Biochemist: The target is a BON domain-containing protein from a Dehalococcoidia bacterium.

Target sequence: MTAQEALLPMAETDVDLWEDVHEALLLAEPTSVSDIKIAVEDGVVVLEGVVRTEVAKQLAPAIVGAVPGVKRVISRLVSDTELQIRVAAAITADPRFRRCGPIRVESFLGNVRLQGRVPSAEHKVLAEQIARQVPGVKAVINELTVGP

Starting binder: DLRELFERERRDFERLFERYARLAGRSGNPEKAAREFWNAFLNTLEFYREYGPNSEAAREFDEFYDVFLEFLRNLQ

Computed backbone of the complex, before any changes:
Amino acid sequence: MTAQEALLPMAETDVDLWEDVHEALLLAEPTSVSDIKIAVEDGVVVLEGVVRTEVAKQLAPAIVGAVPGVKRVISRLVSDTELQIRVAAAITADPRFRRCGPIRVESFLGNVRLQGRVPSAEHKVLAEQIARQVPGVKAVINELTVGP
Amino acid sequence: DLRELFERERRDFERLFERYARLAGRSGNPEKAAREFWNAFLNTLEFYREYGPNSEAAREFDEFYDVFLEFLRNLQ
């Protein structure tokens, strides 16, 4: 390996492998919705980011591992399904929300949206704080309203 | 809400499974590929079991599992 090749982000063979992995994960498909970053070094593929579904998160390593030239897959993916469930659970588990009505939680590529009615401005702030603490949440869109 | 979530999961499963089956057919070790796919599927079901919890979710979980088994039976 030349000194110039050691200074590049990826070797040419790693670039080709990156392209094959990108295609295998169907990221160019018009219906594909994801925020995945692929890094390749010496046949080791690292996946990071957010996918829409838990199925996509769980199957991605197997799909990538089936690509010729891939030696190992390291997945750090998070799914919107996972985030939706974990945020909702974290809010529901907090005793300060015991008497509150339902709070709807949605996640889109790590952007969590909170909707519903809470008794006070303090509850609105707290719900957002809880959501932001869940690993993988990129941003919180707080659409909670204050009222009975 | 949970229904829409599980429908999204089912559609992605069908789409990605077809892709994986195609790649696995080229791999030269189809038994290993089948085991890796099966493990990924079991991990997905286990996630729903641990984190998608209530009687409505359990019912949709069972429906998702049944659809998956039927999908497997209808492969080639």

Structural biologist: Every structure and binding effect discussed here is a computational prediction, not a measurement.

Biochemist: The first candidate combines D12I, F37W and N43R. Binder Asp12, in helix 1, hydrogen-bonds to target Thr53, while Phe37 and Asn43, in helix 2, rest on target Leu59 and Gln58. How does it fare against the starting design, our reference?

Structural biologist: Far worse, with no reliable complex predicted. Isoleucine cannot keep the hydrogen bond, and the larger tryptophan and arginine may crowd the interface.

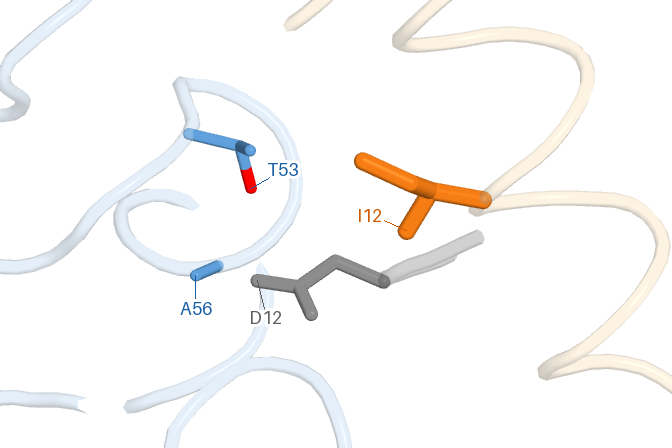
D12I beside target Thr53 and Ala56, with the old side chain gray, the new one orange and target residues blue. Each close-up shows one of several predicted models, with close polar atoms joined by dashes; a bond that most other predictions lack is treated as absent in the text.

Biochemist: Next are E9V, Y20E and Y51R. Binder Glu9 hydrogen-bonds to target Thr81 and the backbone of Glu54 and Val55. Binder Tyr20 covers target Ala62, Ile63 and Ala66, and Tyr51 meets target Ile85 and Arg86. Do these mutations cost us binding?

Structural biologist: Yes, the predicted loss is large, and the placement uncertain. Glu9 seems to cap the start of a target helix, accepting hydrogen bonds from exposed backbone amides, which valine cannot do. The new charges may also suit their largely nonpolar surroundings poorly.

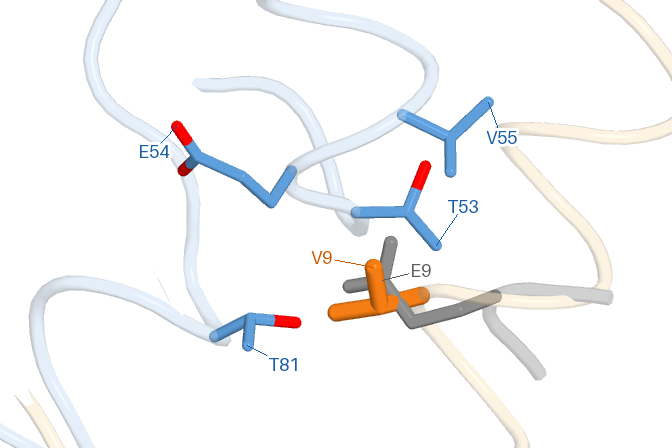
E9V laid onto the earlier pose, with target Thr53, Glu54, Val55 and Thr81.

Biochemist: E9A and Y20Q revisit two of those sites, joined by F13Y, where the binder's phenylalanine lies on target Val55 and Leu59. Does this candidate retain less affinity?

Structural biologist: Yes, far less is predicted, and no convincing pose emerges. Alanine cannot form the cap either, and the other mutations bring polar groups to hydrophobic surface, so any could contribute.

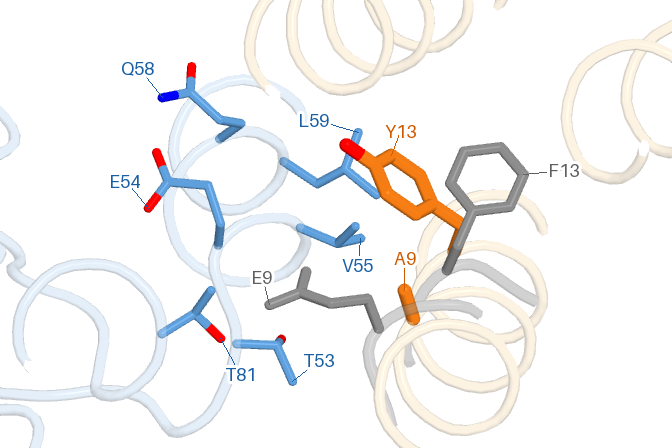
E9A and F13Y laid onto the earlier pose, with target Thr53, Glu54, Val55, Gln58, Leu59 and Thr81.

Biochemist: Binder Arg19, in helix 1, leans on target Ala24 and Leu26. Does R19Q raise, lower or preserve binding?

Structural biologist: It preserves predicted binding, so the reference stays. Glutamine hydrogen-bonds to the backbone of target Ala24 and touches Leu27, suggesting that the positive charge is dispensable.

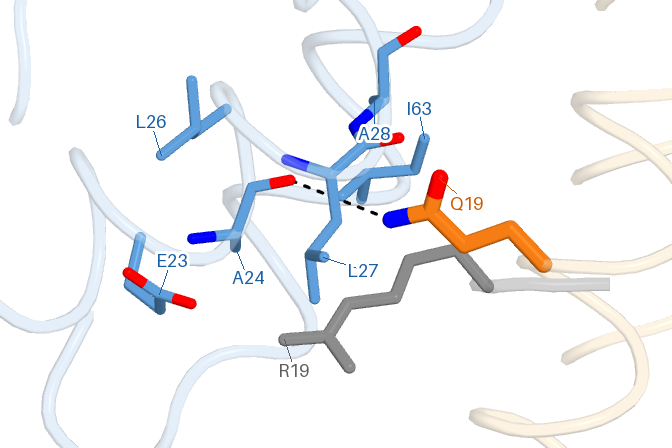
R19Q with target Glu23, Ala24, Leu26, Leu27, Ala28 and Ile63.

Biochemist: Consider L16M, R19L, T44V and Y51F. Besides positions 19 and 51, these alter binder Leu16, against target Ala56, Leu59 and Ile63, and Thr44, against target Val55 and Gln58. I only have budget for improvements. Does it qualify?

Structural biologist: It does; predicted binding rises, and this becomes the reference. Met16 keeps leucine's partners and adds target Ala28, Val55 and Ala60, while Leu19 meets target Leu27, Ala28 and Ile63. Val44 keeps threonine's contacts, and Phe51 keeps only target Ile85. Fuller hydrophobic coverage probably helps, though no mutation can be credited alone.

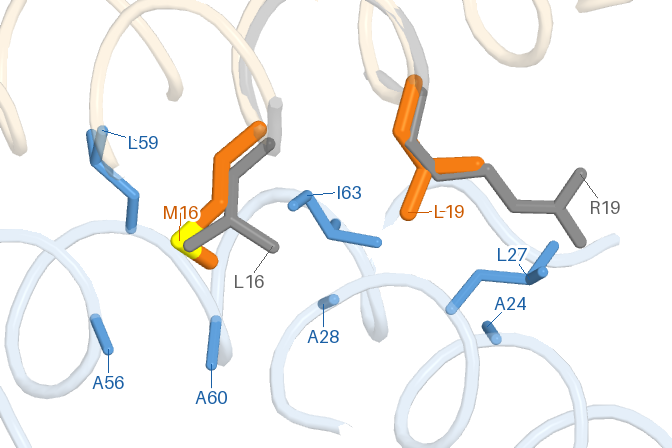
L16M and R19L with target Ala24, Leu27, Ala28, Ala56, Leu59, Ala60 and Ile63.

Biochemist: In helix 2, binder Glu36 grazes target Ala62, and Phe47 sits against target Glu54, Thr81, Glu82 and Ile85. How does E36N with F47G fare?

Structural biologist: Far worse in the prediction, which finds no dependable arrangement. I suspect glycine, which removes a well-seated ring and tends to loosen helices.

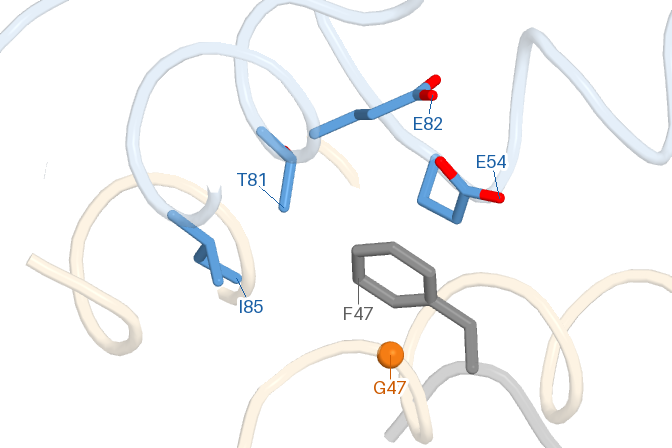
F47G laid onto the earlier pose, with target Glu54, Thr81, Glu82 and Ile85.

Biochemist: F51Y restores the hydroxyl to the binder ring touching target Ile85. Is there a cost?

Structural biologist: No, predicted binding holds, and the reference keeps Phe51. Tyrosine also touches target Ile85, so the hydroxyl seems to matter little.

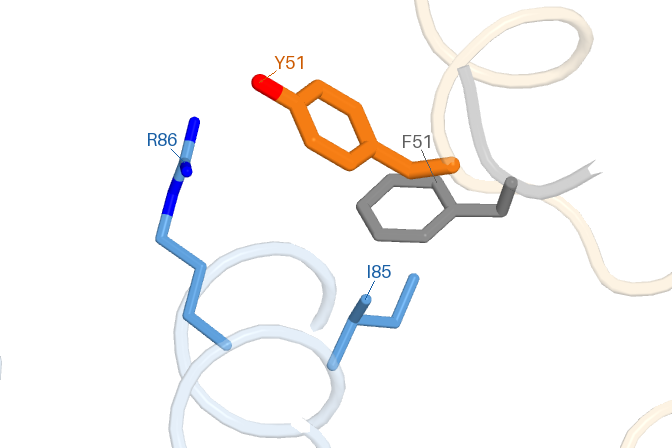
F51Y with target Ile85 and Arg86.

Biochemist: Now L19Q and Y20F. Binder Leu19 contacts target Leu27, Ala28 and Ile63, and Tyr20 here contacts target Ile63. Is less affinity retained?

Structural biologist: No, more is predicted, and both carry forward. Gln19 stays on target Leu27 and Ala28, Phe20 meets target Ala66, and binder Phe37 gains target Ala62, although binder Arg15 loses a backbone hydrogen bond. Phenylalanine may suit this nonpolar edge better, but its effect is not isolated.

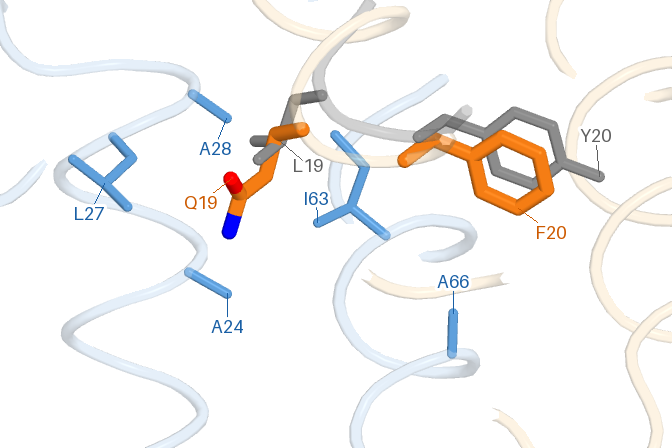
L19Q and Y20F with target Ala24, Leu27, Ala28, Ile63 and Ala66.

Biochemist: M16L, F20D and F51L replace the binder's methionine in the hydrophobic patch and its rings on target Ala66 and Ile85. Which way does binding move?

Structural biologist: Sharply down, in the prediction, and the binder shifts. Leu16 only brushes target Leu59, Asp20 has no lasting partner, and Leu51 keeps target Ile85. Binder Phe13 also loses target Leu59. Leu16 was tolerated in the starting design, which makes the charged Asp20 my main suspect.

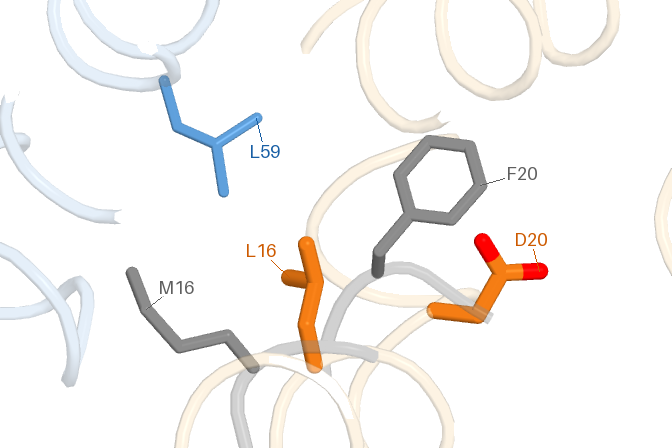
M16L and F20D near target Leu59, with the old binder laid onto the new pose.

Biochemist: E9P, S27Y and F37K change the binder's capping glutamate, a loop serine skimming target Ala66, and the ring on target Leu59 and Ala62. Are they worth the budget?

Structural biologist: No, predicted binding falls steeply, without a trustworthy pose. Proline removes the cap and may distort helix 1, while lysine brings charge to a hydrophobic contact.

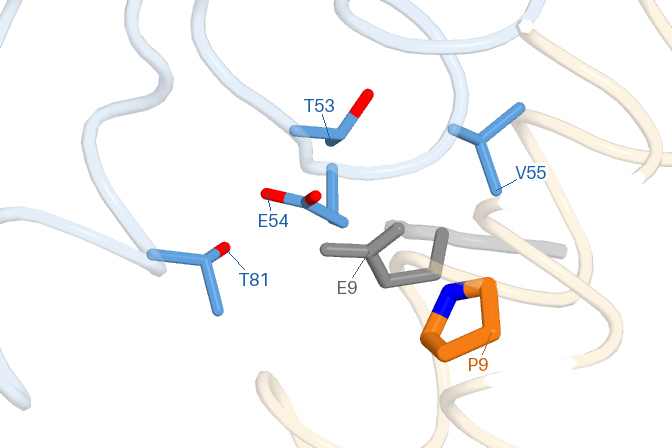
E9P laid onto the earlier pose, with target Thr53, Glu54, Val55 and Thr81.

Biochemist: What about E9T, L23I and F47Y? Binder Leu23 touches target Ile63 and Val67, Glu9 forms the cap, and Phe47 lies by target Glu54 and Ile85.

Structural biologist: The candidate is predicted to fare far worse, with its position unresolved. Threonine is probably too short to replace glutamate, though isoleucine's branching or tyrosine's hydroxyl could also interfere.

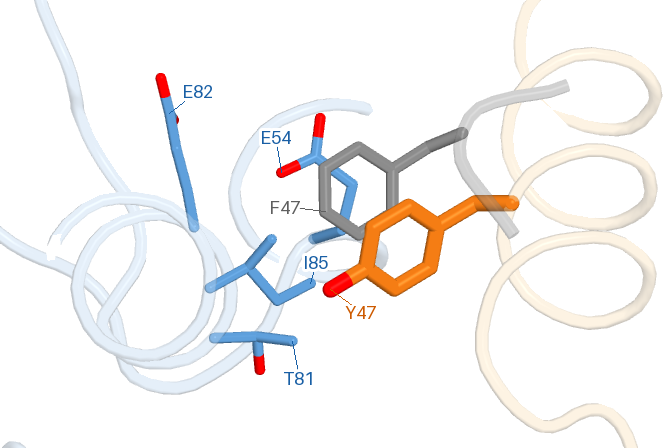
F47Y with target Glu54, Thr81, Glu82 and Ile85.

Biochemist: F20M and F47L swap the binder rings at target Ala66 and in the Glu54 and Ile85 site for aliphatic chains. Does that cost anything?

Structural biologist: Yes, a great deal of predicted binding, and no credible complex remains. Hydrophobicity alone seems insufficient at one or both sites; Phe47 has more contacts to lose.

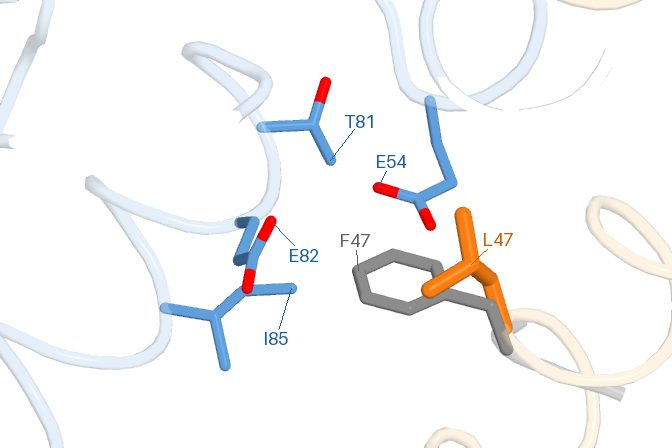
F47L laid onto the earlier pose, with target Glu54, Thr81, Glu82 and Ile85.

Biochemist: Take Q19E, F20Y, R26K and V44I. Binder Gln19 meets target Leu27 and Ala28, Phe20 meets target Ala66, Arg26 grazes target Pro68, and Val44 meets target Val55 and Gln58. Is affinity reduced?

Structural biologist: Yes, it is predicted to be lower. Glu19 now touches target Ala28 and Pro30, Tyr20 and Lys26 lack stable partners, and Ile44 keeps valine's. Binder Glu4 gains a salt bridge to target Arg104, but binder Glu9 and Phe13 lose their packing on target Val55 and Leu59, respectively. That weaker central packing may outweigh the gain.

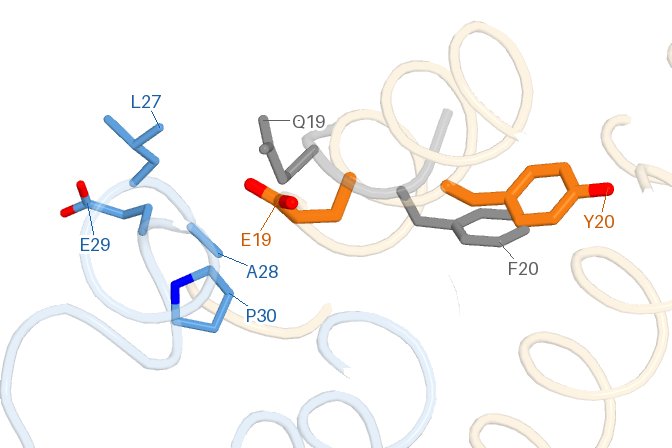
Q19E and F20Y with target Leu27, Ala28, Glu29 and Pro30, the old binder laid onto the new pose.

Biochemist: Next come L23W, F41Y, F47K and F61V. Binder Leu23 touches target Ile63 and Val67, Phe41 skims target Leu59, Phe47 occupies its site by target Ile85, and Phe61, in helix 3, reaches target Val55. Is binding raised, lowered or preserved?

Structural biologist: Lowered greatly, by prediction, with no settled pose. Even with target glutamates nearby, lysine may be a poor substitute for the ring, although the size changes at binder positions 23 and 61 could also be responsible.

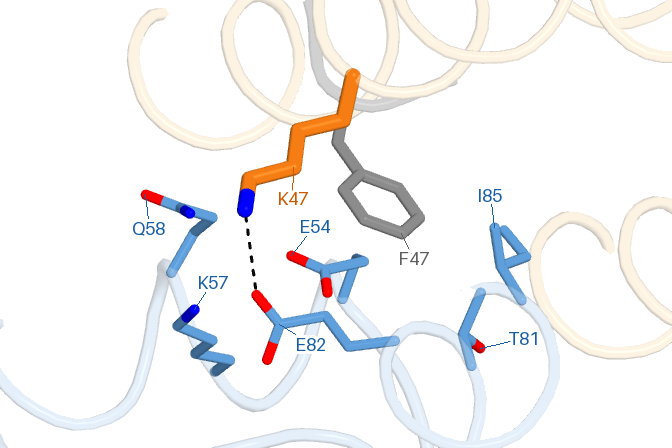
F47K with target Glu54, Lys57, Gln58, Thr81, Glu82 and Ile85.

Biochemist: Binder Leu5, early in helix 1, rests on target Thr81. Does L5R earn a place in the budget?

Structural biologist: No, predicted binding is flat, so Leu5 stays. Arginine makes no persistent contact, suggesting that this edge contributes little.

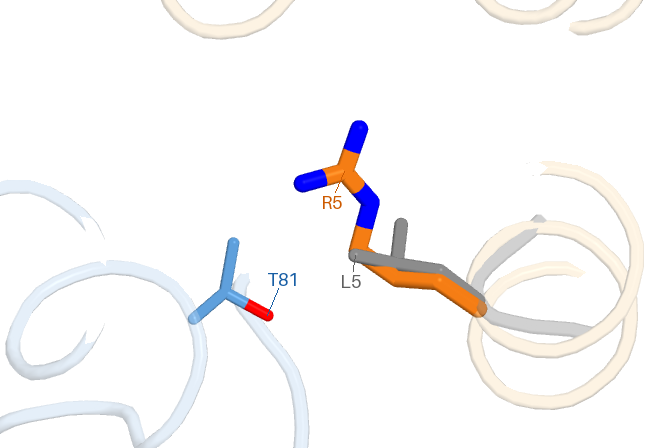
L5R beside target Thr81.

Biochemist: In F41Y, Y48F and V67P, binder Phe41 and Tyr48 only brush target Leu59 and Thr81, respectively, and Val67, in helix 3, has no regular target contact. How does this compare?

Structural biologist: It is predicted to fare better and becomes the reference. Phe48 settles against target Glu54 and Thr81, while Tyr41 still just brushes target Leu59 and Pro67 stays clear. Dropping the hydroxyl may let the ring at 48 sit closer, though the other mutations could act through the fold.

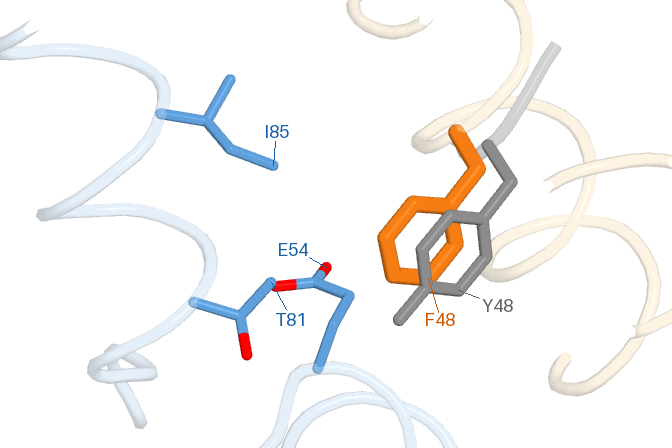
Y48F with target Glu54, Thr81 and Ile85.

Biochemist: Binder Phe6, in helix 1, makes no sustained contact with the target. Does F6M cost us binding?

Structural biologist: No, it gains predicted binding and is kept. Met6 also stays off the target, and binder Ala40, Phe47 and Phe51 lose contact with target Gln58, Thr81 and Ile85, respectively. The contacts do not explain this gain.

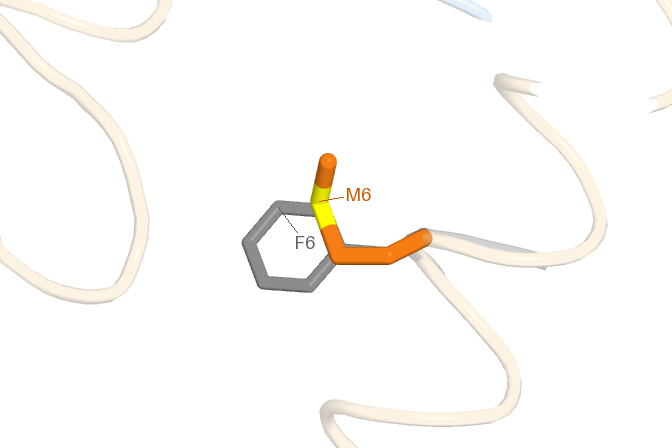
F6M, with no target residue close enough to be drawn.

Biochemist: Which design is best overall?

Structural biologist: That one, carrying F6M, L16M, R19Q, Y20F, F41Y, T44V, Y48F, Y51F and V67P. It is predicted to bind far better than the start, with a confidently modelled interface.

Final binder: DLRELMERERRDFERMFEQFARLAGRSGNPEKAAREFWNAYLNVLEFFREFGPNSEAAREFDEFYDPFLEFLRNLQ

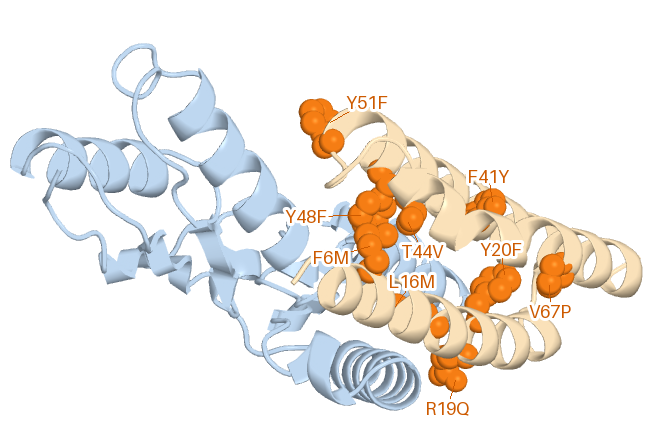
The whole final complex, with the target pale blue, the binder pale orange and side chains that differ from the start as orange spheres.

Biochemist: So what does this target want from a binder?

Structural biologist: The predictions favor a hydrophobic face over target Val55, Leu59 and Ile63, supplied by binder Phe13, Met16, Leu23, Phe37 and Val44. Beside it, they favor glutamate at binder position 9 to cap the target helix, and phenylalanines at 47 and 48 near target Glu54. Binder Asp12, Gln19 and Asn43 add hydrogen bonds to target Thr53, the Ala24 backbone and Gln58, respectively, and binder Arg15 pairs with target Glu29.

Phenylalanine is also favored at binder position 20, although it has no steady target contact in the final model, while positions 5 and 51 tolerate some change. Avoid adding charge to the hydrophobic face or replacing binder Glu9 or Phe47. Every candidate that replaces either does far worse in the predictions, though always with other mutations alongside, so their individual importance remains an inference.